The surface we are looking at belongs to a bacterial DUF7710 domain-containing protein. An antibody Fv covers its N-terminal loop, a hydrophobic patch on its strands, and a helix with the loops on either side, an area dotted with aspartates.

Here is the target: MNQTDAVWVFHGADARFASAVFRERSQAIAWIERHALSGVLTVYPLDISVYDWALANGHFKPKSQAQSEARFIGAFSSAAQAHLHFENGRAE

And here is the starting Fv: VH: QVQLVQSGAEVKKPGSSVKVSCKASGGDAIYLAISWVRQAPGQGLEYLGYIIIYNGNTRYNQKFKGRVTITADKSTSTAYMELSSLRSEDTAVYYCARLPITVLSESLDDYWGQGTMVTVSS VL: DVVMTQSPLSLPVTLGQPASISCRSSQSLDDDDLGTNLYWFQQRPGQSPRRLIYKASNRDSGVPDRFSGSGSGTDFTLKISRVEAEDVGVYYCMQSRSSPYTFGQGTKLEIK

Backbone model:
């Protein structure tokens, strides 16, 4: 069994929640193409939050106490994560 | 601009514990993830785990789970590695270093401590 | 654990000659466009390791261009185009694709 430290998560256009998680990007792309899906496919590290990842990799530094509090941490996302946009099953 | 400075050499008896420190200074040192690696005399390198100083989050090499404890003090930007139930096979130089912590890491600046010799003998 | 196998373990070289060090992993280290999770380190006598190559083929800042890394999948190579006296030391490959991270056994480069 291949154990990677990241997964690919698809968040459909206008969806409140992500709809699929894949170990391999190619499998995610095939699924998105097969169903002509629109949305964003984003890589997530395993067992580390996006907030912690962004801090450790220099993609983010807190500039206020609010940016170290629960509400901010829980909502954190980073454009530095690799991602692909899809429209009707085609990468943009 | 970051420097990692480790505590001094230690001589320990089998069955005891050792705690090695790694002080990070310069730059944004509290945001660093610090990895621990050891090297037995004449041998290669072995990964122990990491800690993110800012929040104390850790990941361990499962081989050492139960014997290794990695902690940090954010106020002094210092990471610690404690190894318990010491055996002669634990005799090694222990390094702290900045290593990638995910497959998403691109280039990170390379930082290594000077190493701490831990000798376990009766 | 991913096993990392280096060859040769001992590499005597005449000054000015090329050197080549092989590293093989028990699993693929490729992650699509995230890169290849293979790193090369140099440890000079009496010193801490230092990184030479990240993500299989990218030279770190300050590393001489006589060092180059190549390979993908499970087979990787570190090359030194012309060995200099300062290149004496032990070279390690490391994989960072799967926890725990693992190192090759090391290749000791010596001047004949």
């Amino acid at each position: 069994m291949n154990q990677t430290d990241a997964v690919w998560v698809f968040h459909g256009a206008d969806a409140r929640f992500a709809s699929a998680v894949f170990r391999e990007r190619s499998q995610a792309i095939a699924w998105i193409e097969r169903h002509a899906l629109s949305g964003v496919l984003t890589v997530y590290p395993l067992d580390i939050s996006v907030y912690d990842w962004a801090l450790a990799n220099g993609h983010f530094k807190p500039k206020s106490q609010a940016q170290s509090e629960a509400r901010f941490i829980g909502a954190f996302s980073s454009a530095a994560q690799a991602h692909l946009h899809f429209e009707n099953g085609r990468a943009e | 601009q970051v420097q990692l400075v480790q505590s001094g050499a230690e001589v320990k008896k089998p069955g005891s514990s050792v705690k090695v420190s790694c002080k990070a200074s310069g730059g944004d040192a509290i945001y660093l993830a610090i990895s621990w690696v050891r090297q037995a005399p004449g041998q290669g390198l072995e990964y122990l785990g990491y800690i993110i100083i800012y929040n104390g989050n850790t990941r361990y090499n499962q081989k050492f789970k139960g014997r290794v404890t990695i902690t940090a003090d954010k106020s002094t930007s210092t990471a610690y590695m404690e190894l318990s139930s010491l055996r002669s096979e634990d005799t090694a130089v222990y390094y702290c270093a900045r290593l990638p912590i995910t497959v998403l890491s691109e280039s990170l600046d390379d930082y290594w401590g000077q190493g701490t010799m831990v000798t376990v003998s009766s | 654990d991913v096993v990392m196998t280096q060859s040769p373990l001992s590499l005597p070289v005449t000054l000015g000659q090329p050197a080549s060090i092989s590293c093989r992993s028990s699993q693929s280290l490729d992650d699509d466009d995230l890169g290849t999770n293979l790193y090369w380190f140099q440890q000079r006598p009496g010193q801490s390791p230092r990184r030479l190559i990240y993500k299989a083929s990218n030279r770190d800042s300050g590393v001489p261009d006589r060092f180059s890394g190549s390979g993908s999948g499970t087979d990787f190579t570190l090359k030194i185009s012309r060995v200099e006296a300062e290149d004496v030391g032990v070279y390690y490959c490391m994989q960072s694709r799967s926890s725990p991270y693992t190192f090759g056994q090391g290749t000791k480069l010596e001047i004949k």

Numbering runs sequentially along each chain, following no antibody scheme, and binder residues are labelled VH or VL. Every structure and every change in binding here is a computational prediction, not an observation. Each step mutates the current lead, the best design so far.

We begin in CDR-H3 with VH T102V, and predicted affinity falls sharply. The threonine rests against target P45 and W53, whereas the valine variant cannot be placed reliably on the target. The two side chains are nearly the same shape, which suggests that the hydroxyl matters. We keep the threonine.

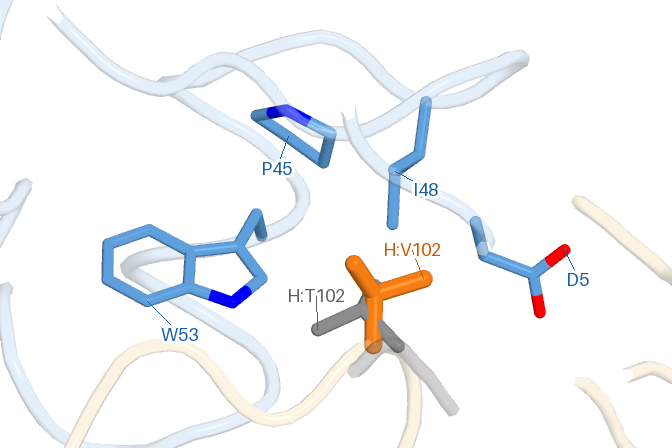
VH T102V beside target D5, P45, I48 and W53, with the old side chain gray, the new one orange and target residues blue. The close-ups each come from a single predicted structure, whose polar contacts are dashed; only those that persist from model to model count as bonds in the text.

Next, VH Y54V in CDR-H2 is predicted to be tolerated, with affinity about unchanged. The tyrosine lies against target L55 and hydrogen-bonds to S68, while valine only grazes L55. Those contacts apparently contribute little, and the starting design stays.

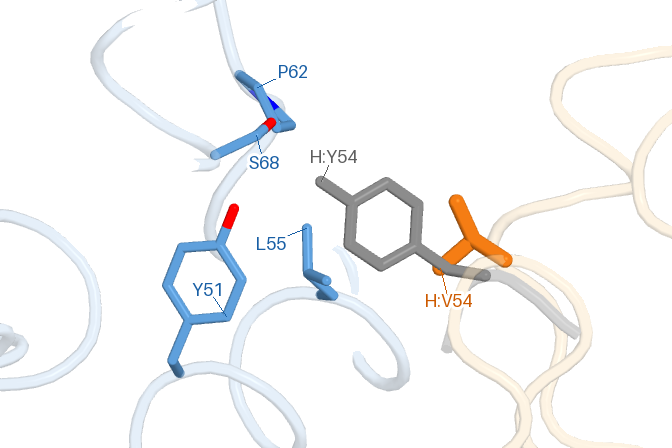
VH Y54V with target Y51, L55, P62 and S68.

With VL S99Y, in CDR-L3, predicted affinity rises. Serine brushes target Q3 and D5, and tyrosine merely brushes D5, so the benefit may be indirect. Elsewhere, VH Y54 now meets target P62, VH R59 settles against target D47, and VL R97 forms a backbone hydrogen bond with target D5. This becomes the current lead.

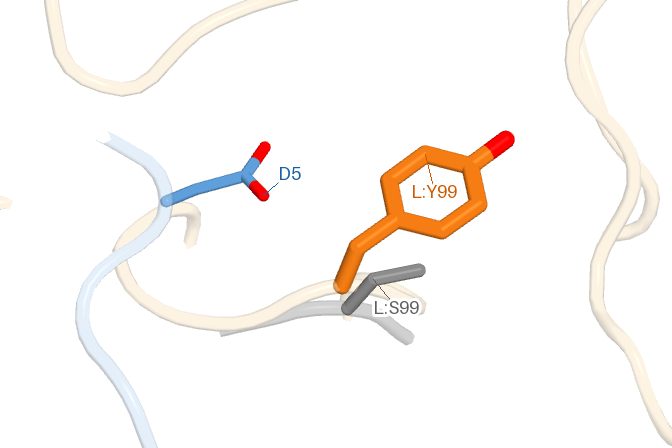
VL S99Y next to target D5.

The pair VH T102D + VH E106Q is expected to reduce affinity. Aspartate keeps the packing on target P45 and W53 and adds hydrogen bonds to W53 and N57, but loses I48. VH position 106 skims target N57 either way. A charge in a largely hydrophobic spot may cost more than those bonds repay, though this step cannot separate the mutations. Neither is kept.

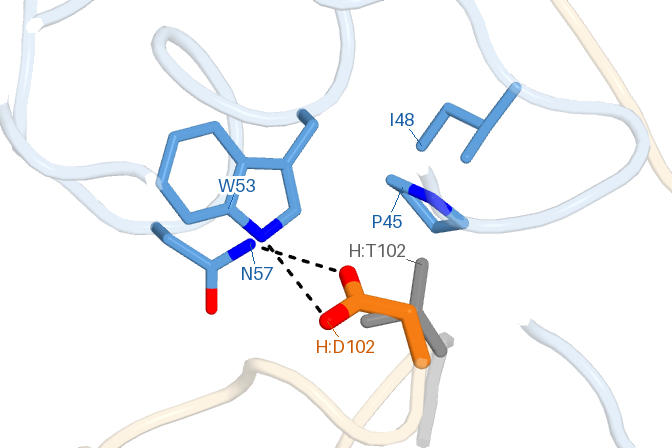
VH T102D among target P45, I48, W53 and N57.

Now take VH Y50G + VH I101V, which is predicted to be severely damaging. In the current lead, VH Y50 lightly touches target D47 and I48, and VH I101 leans on I48. The variant yields no dependable structure and is dropped. Shrinking both side chains plausibly uncovers target I48, and glycine may also loosen CDR-H2.

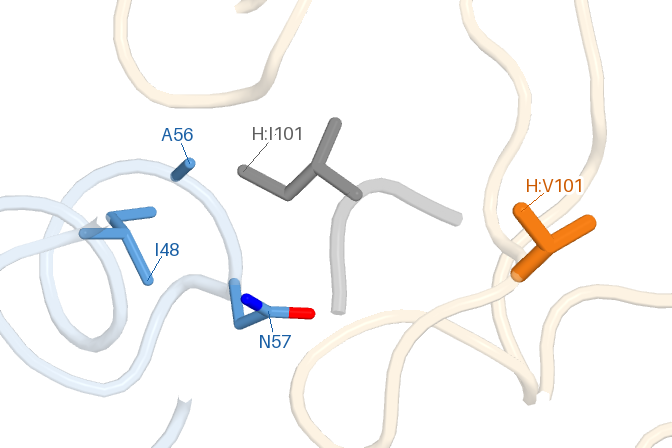
VH I101V, overlaid on the earlier design's pose, near target I48, A56 and N57.

For VH I52V + VH R59K + VL Y99F, predicted affinity is far lower. Beforehand, VH I52 sits against target D52, VH R59 forms salt bridges with target D5 and D47, and VL Y99 grazes D5. Afterwards the binding geometry is uncertain. Lysine may not span two carboxylates as arginine can, but any of the three mutations could contribute, and we keep none.

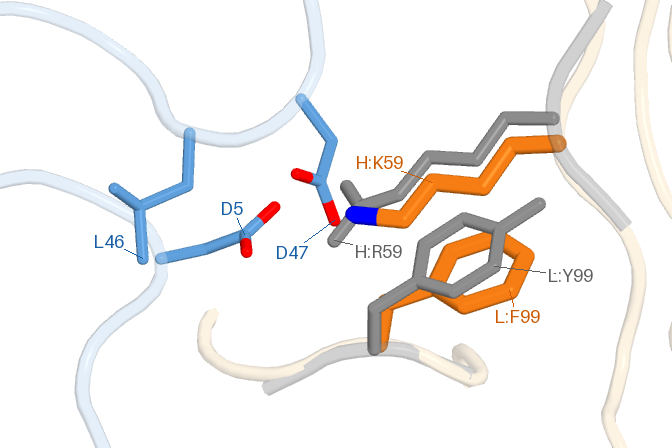
VH R59K + VL Y99F, overlaid on the earlier design's pose, with target D5, L46 and D47.

With VH R59N + VH I101Q, the modelled interaction gets much weaker, and no trustworthy pose emerges. Asparagine lacks the charge that paired with target D5 and D47, and glutamine puts a polar group where isoleucine met target I48. Either could explain the loss. The current lead stands.

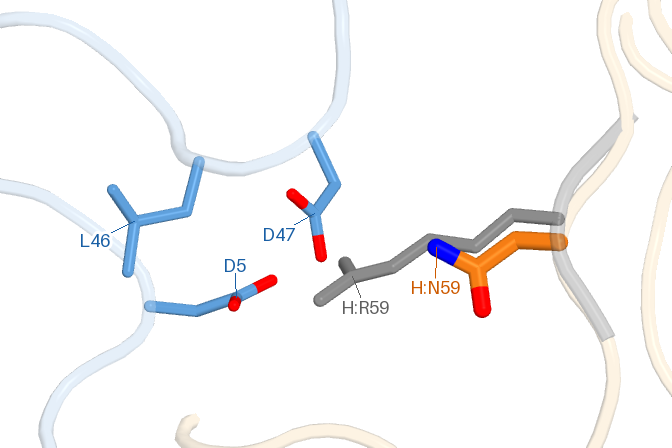
VH R59N, superimposed on the earlier design's pose, with target D5, L46 and D47.

VH N55T + VH V103P is expected to enhance affinity. Threonine preserves the asparagine's hydrogen bond to target D52 and adds packing against Y51 and D52. Where valine touched target D5 and A6, proline lies across A6, V43 and P45, with a backbone hydrogen bond to W53. Some neighbouring packing is lost, but both new residues seem to fit more closely. They go forward together, and we cannot credit either alone.

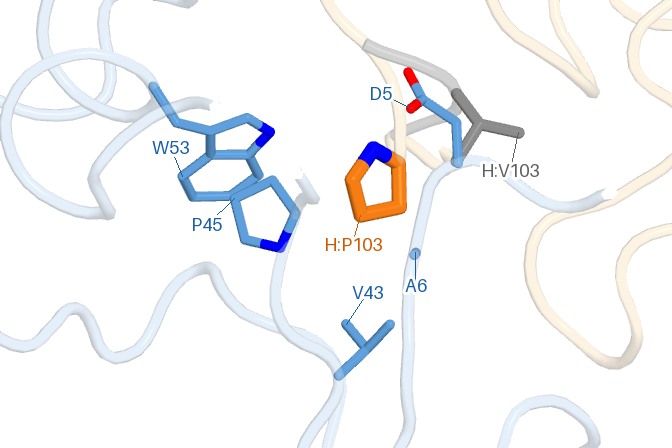
VH V103P with target D5, A6, V43, P45 and W53.

On that design we try VH E106Q + VH L108N + VL Y99S, and the modelled interaction gets stronger. VH position 106 gives up a faint contact with target H59, and VH N108 only skims target N57, where leucine had packed. The restored VL serine makes a backbone hydrogen bond to target D5. Meanwhile VH I52 reaches target A56, and VH T102 packs against target P45 and W53. These shifts single out no cause, but the trio joins the current lead.

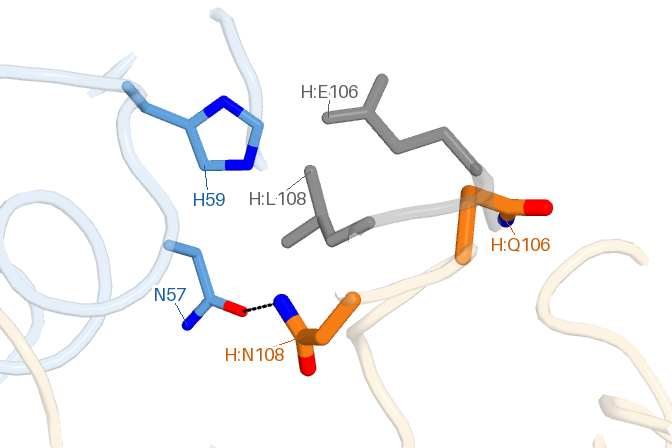
VH L108N + VH E106Q near target N57 and H59.

VH I52L leaves predicted affinity essentially where it was. Both isomers rest on target D52 and A56, so this site seems indifferent to where the side chain branches. Isoleucine stays.

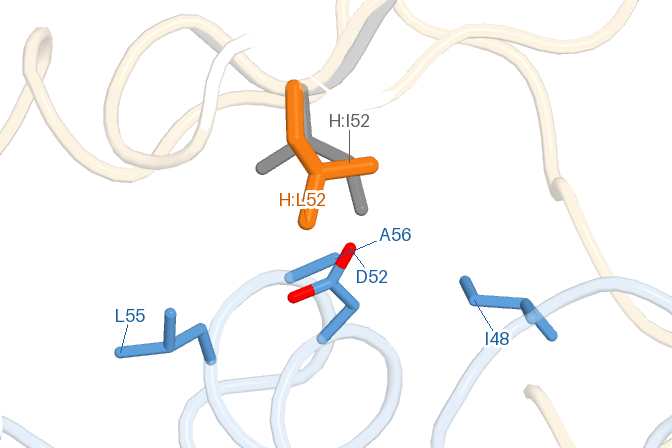
VH I52L with target I48, D52, L55 and A56.

Further along CDR-H2, VH N57Y + VH R59Y is predicted to be highly damaging. VH Y57 trades packing on target D52 for packing on I48 and a hydrogen bond to the D47 backbone. VH Y59 finds no lasting contact, so the salt bridges to target D5 and D47 vanish. That lost charge pairing is the likely cost, consistent with the other replacements of this arginine. We discard the pair.

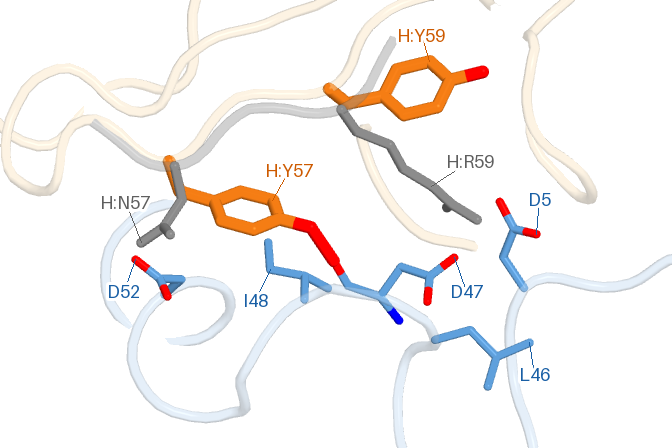
VH N57Y + VH R59Y with target D5, L46, D47, I48 and D52.

Combine VH Q106E + VL D31F, and predicted affinity is higher. The returning glutamate only brushes target N57. In CDR-L1, the aspartate hardly reached target T4 and A6, whereas phenylalanine nestles against A6, W8 and V43. An aromatic ring should suit that hydrophobic patch better than a carboxylate, although its effect is not isolated here. Both mutations enter the current lead.

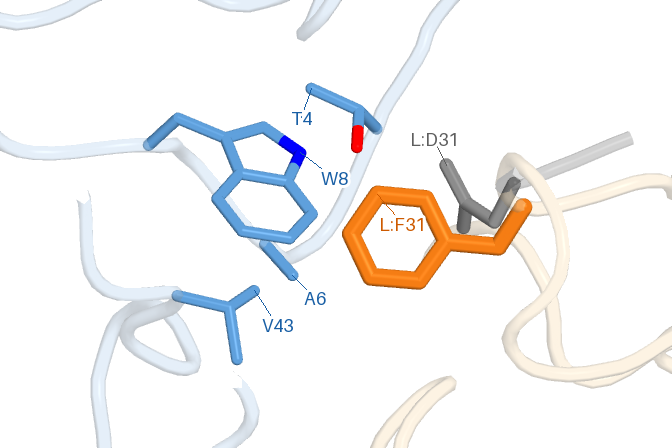
VL D31F with target T4, A6, W8 and V43.

With VH A33V + VL S98Y, predicted affinity falls. Valine firms up a marginal contact with target A56, and tyrosine lies on target Q3 and T4 just as serine did. However, VL Q27 loses its hold on target Q3, and VL R97 its hydrogen bond to target T4. Perhaps the added bulk displaces these neighbours. Neither mutation is retained.

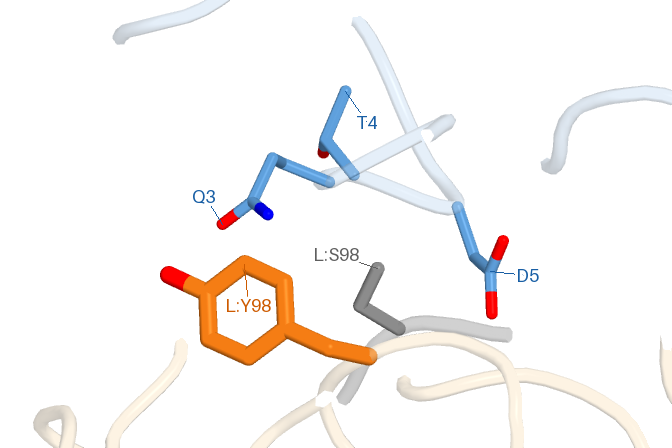
VL S98Y beside target Q3, T4 and D5.

Back in CDR-H3, VH S105N is predicted to be roughly neutral. The serine's hydrogen bond to target N57 gives way to glancing contacts with W53 and N57, so that bond appears dispensable. The current lead is unchanged.

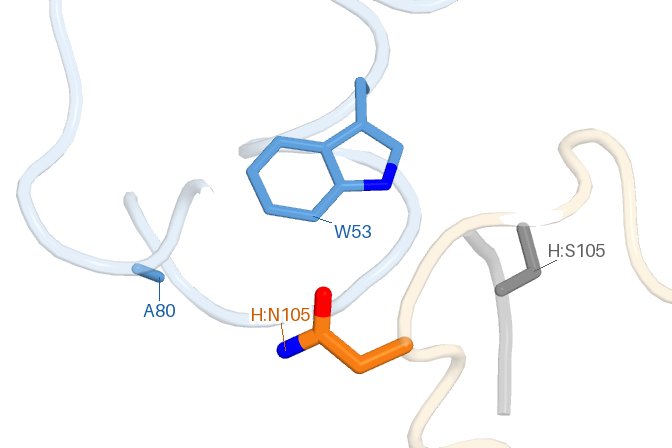
VH S105N, with the old binder laid onto the new pose, near target W53 and A80.

Next door, VH L104Y makes little difference to predicted affinity. Tyrosine covers target A6, V43, P45 and W53, as leucine does. The patch seems to accept either large side chain, and we stay with leucine.

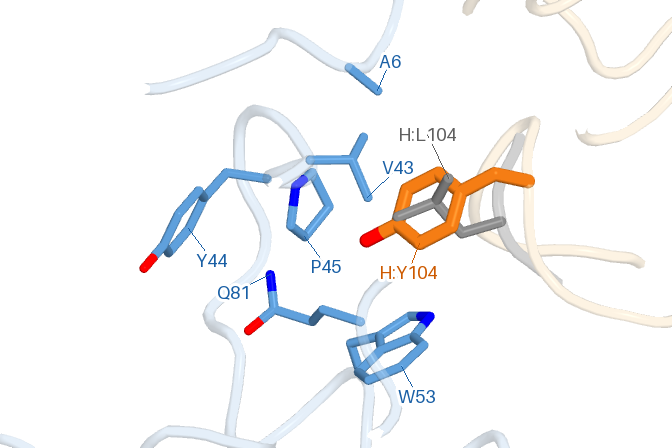
VH L104Y with target A6, V43, Y44, P45, W53 and Q81.

We return to VL S99Y, which in this background is predicted to be advantageous. The backbone hydrogen bond to target D5 becomes a light touch, so local contacts do not explain the gain. Nearby, VL S98 gains a hydrogen bond to target Q3, VL Y101 gains one to target D5, and VL L34 meets target V43. Tyrosine may help position its neighbours, and it is carried forward.

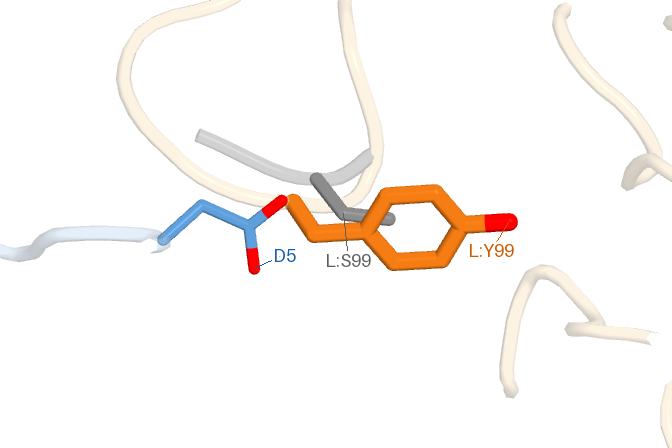
VL S99Y and target D5.

VL Y101L is expected to reduce affinity. The tyrosine both packs against target D5 and hydrogen-bonds to it, while leucine makes no persistent contact with the target. The ring's reach and its hydroxyl probably account for the difference, and tyrosine stays.

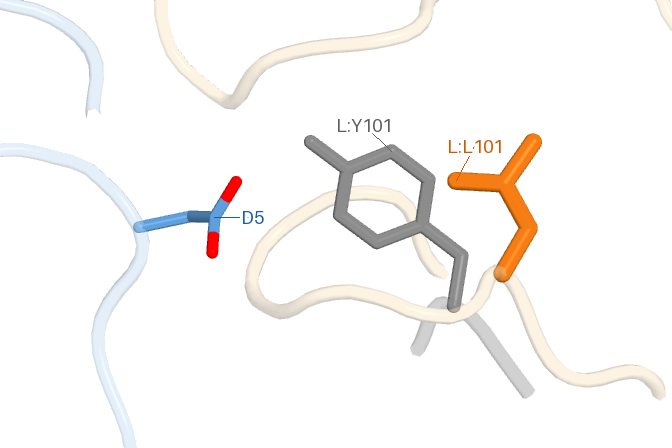
VL Y101L next to target D5.

The best design overall therefore carries VH N55T + VH V103P + VH L108N + VL D31F + VL S99Y. Its predicted affinity is far higher than that of the start, and its interface is modelled with confidence.

Here is its sequence: VH: QVQLVQSGAEVKKPGSSVKVSCKASGGDAIYLAISWVRQAPGQGLEYLGYIIIYTGNTRYNQKFKGRVTITADKSTSTAYMELSSLRSEDTAVYYCARLPITPLSESNDDYWGQGTMVTVSS VL: DVVMTQSPLSLPVTLGQPASISCRSSQSLDFDDLGTNLYWFQQRPGQSPRRLIYKASNRDSGVPDRFSGSGSGTDFTLKISRVEAEDVGVYYCMQSRSYPYTFGQGTKLEIK

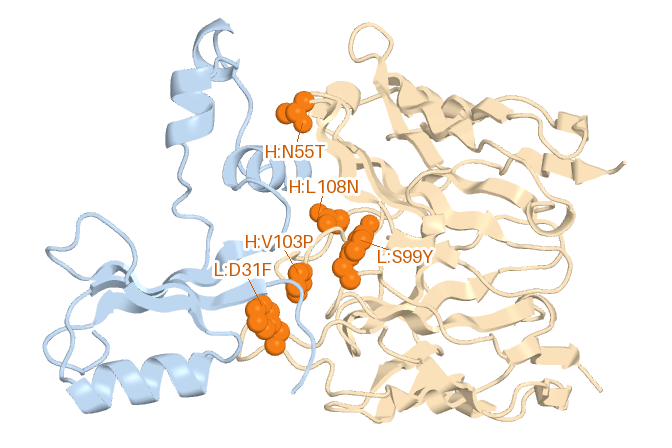
The whole final complex, with the target pale blue, the binder pale orange and side chains that differ from the start as orange spheres.

So what does this target want from a binder? The predictions favor hydrophobic cover over target A6, V43, P45 and W53, supplied by VL F31, VH P103 and a leucine or tyrosine at VH 104, with threonine alongside at VH 102. They favor arginine at VH 59, bridging target D5 and D47, and threonine at VH 55 against target D52. The evidence for VL 31 and for VH 55, 59 and 103 comes only from combined mutations. Along the target's N-terminal loop, they favor tyrosines at VL 99 and 101. There is latitude for leucine at VH 52, valine at VH 54 and asparagine at VH 105.

The clearest things to avoid, on these predictions, are valine at VH 102 and leucine at VL 101. The combined steps also caution against a negative charge at VH 102, replacing VH R59, stripping the hydrophobic side chains around target I48, and adding bulk at VH 33 and VL 98 together.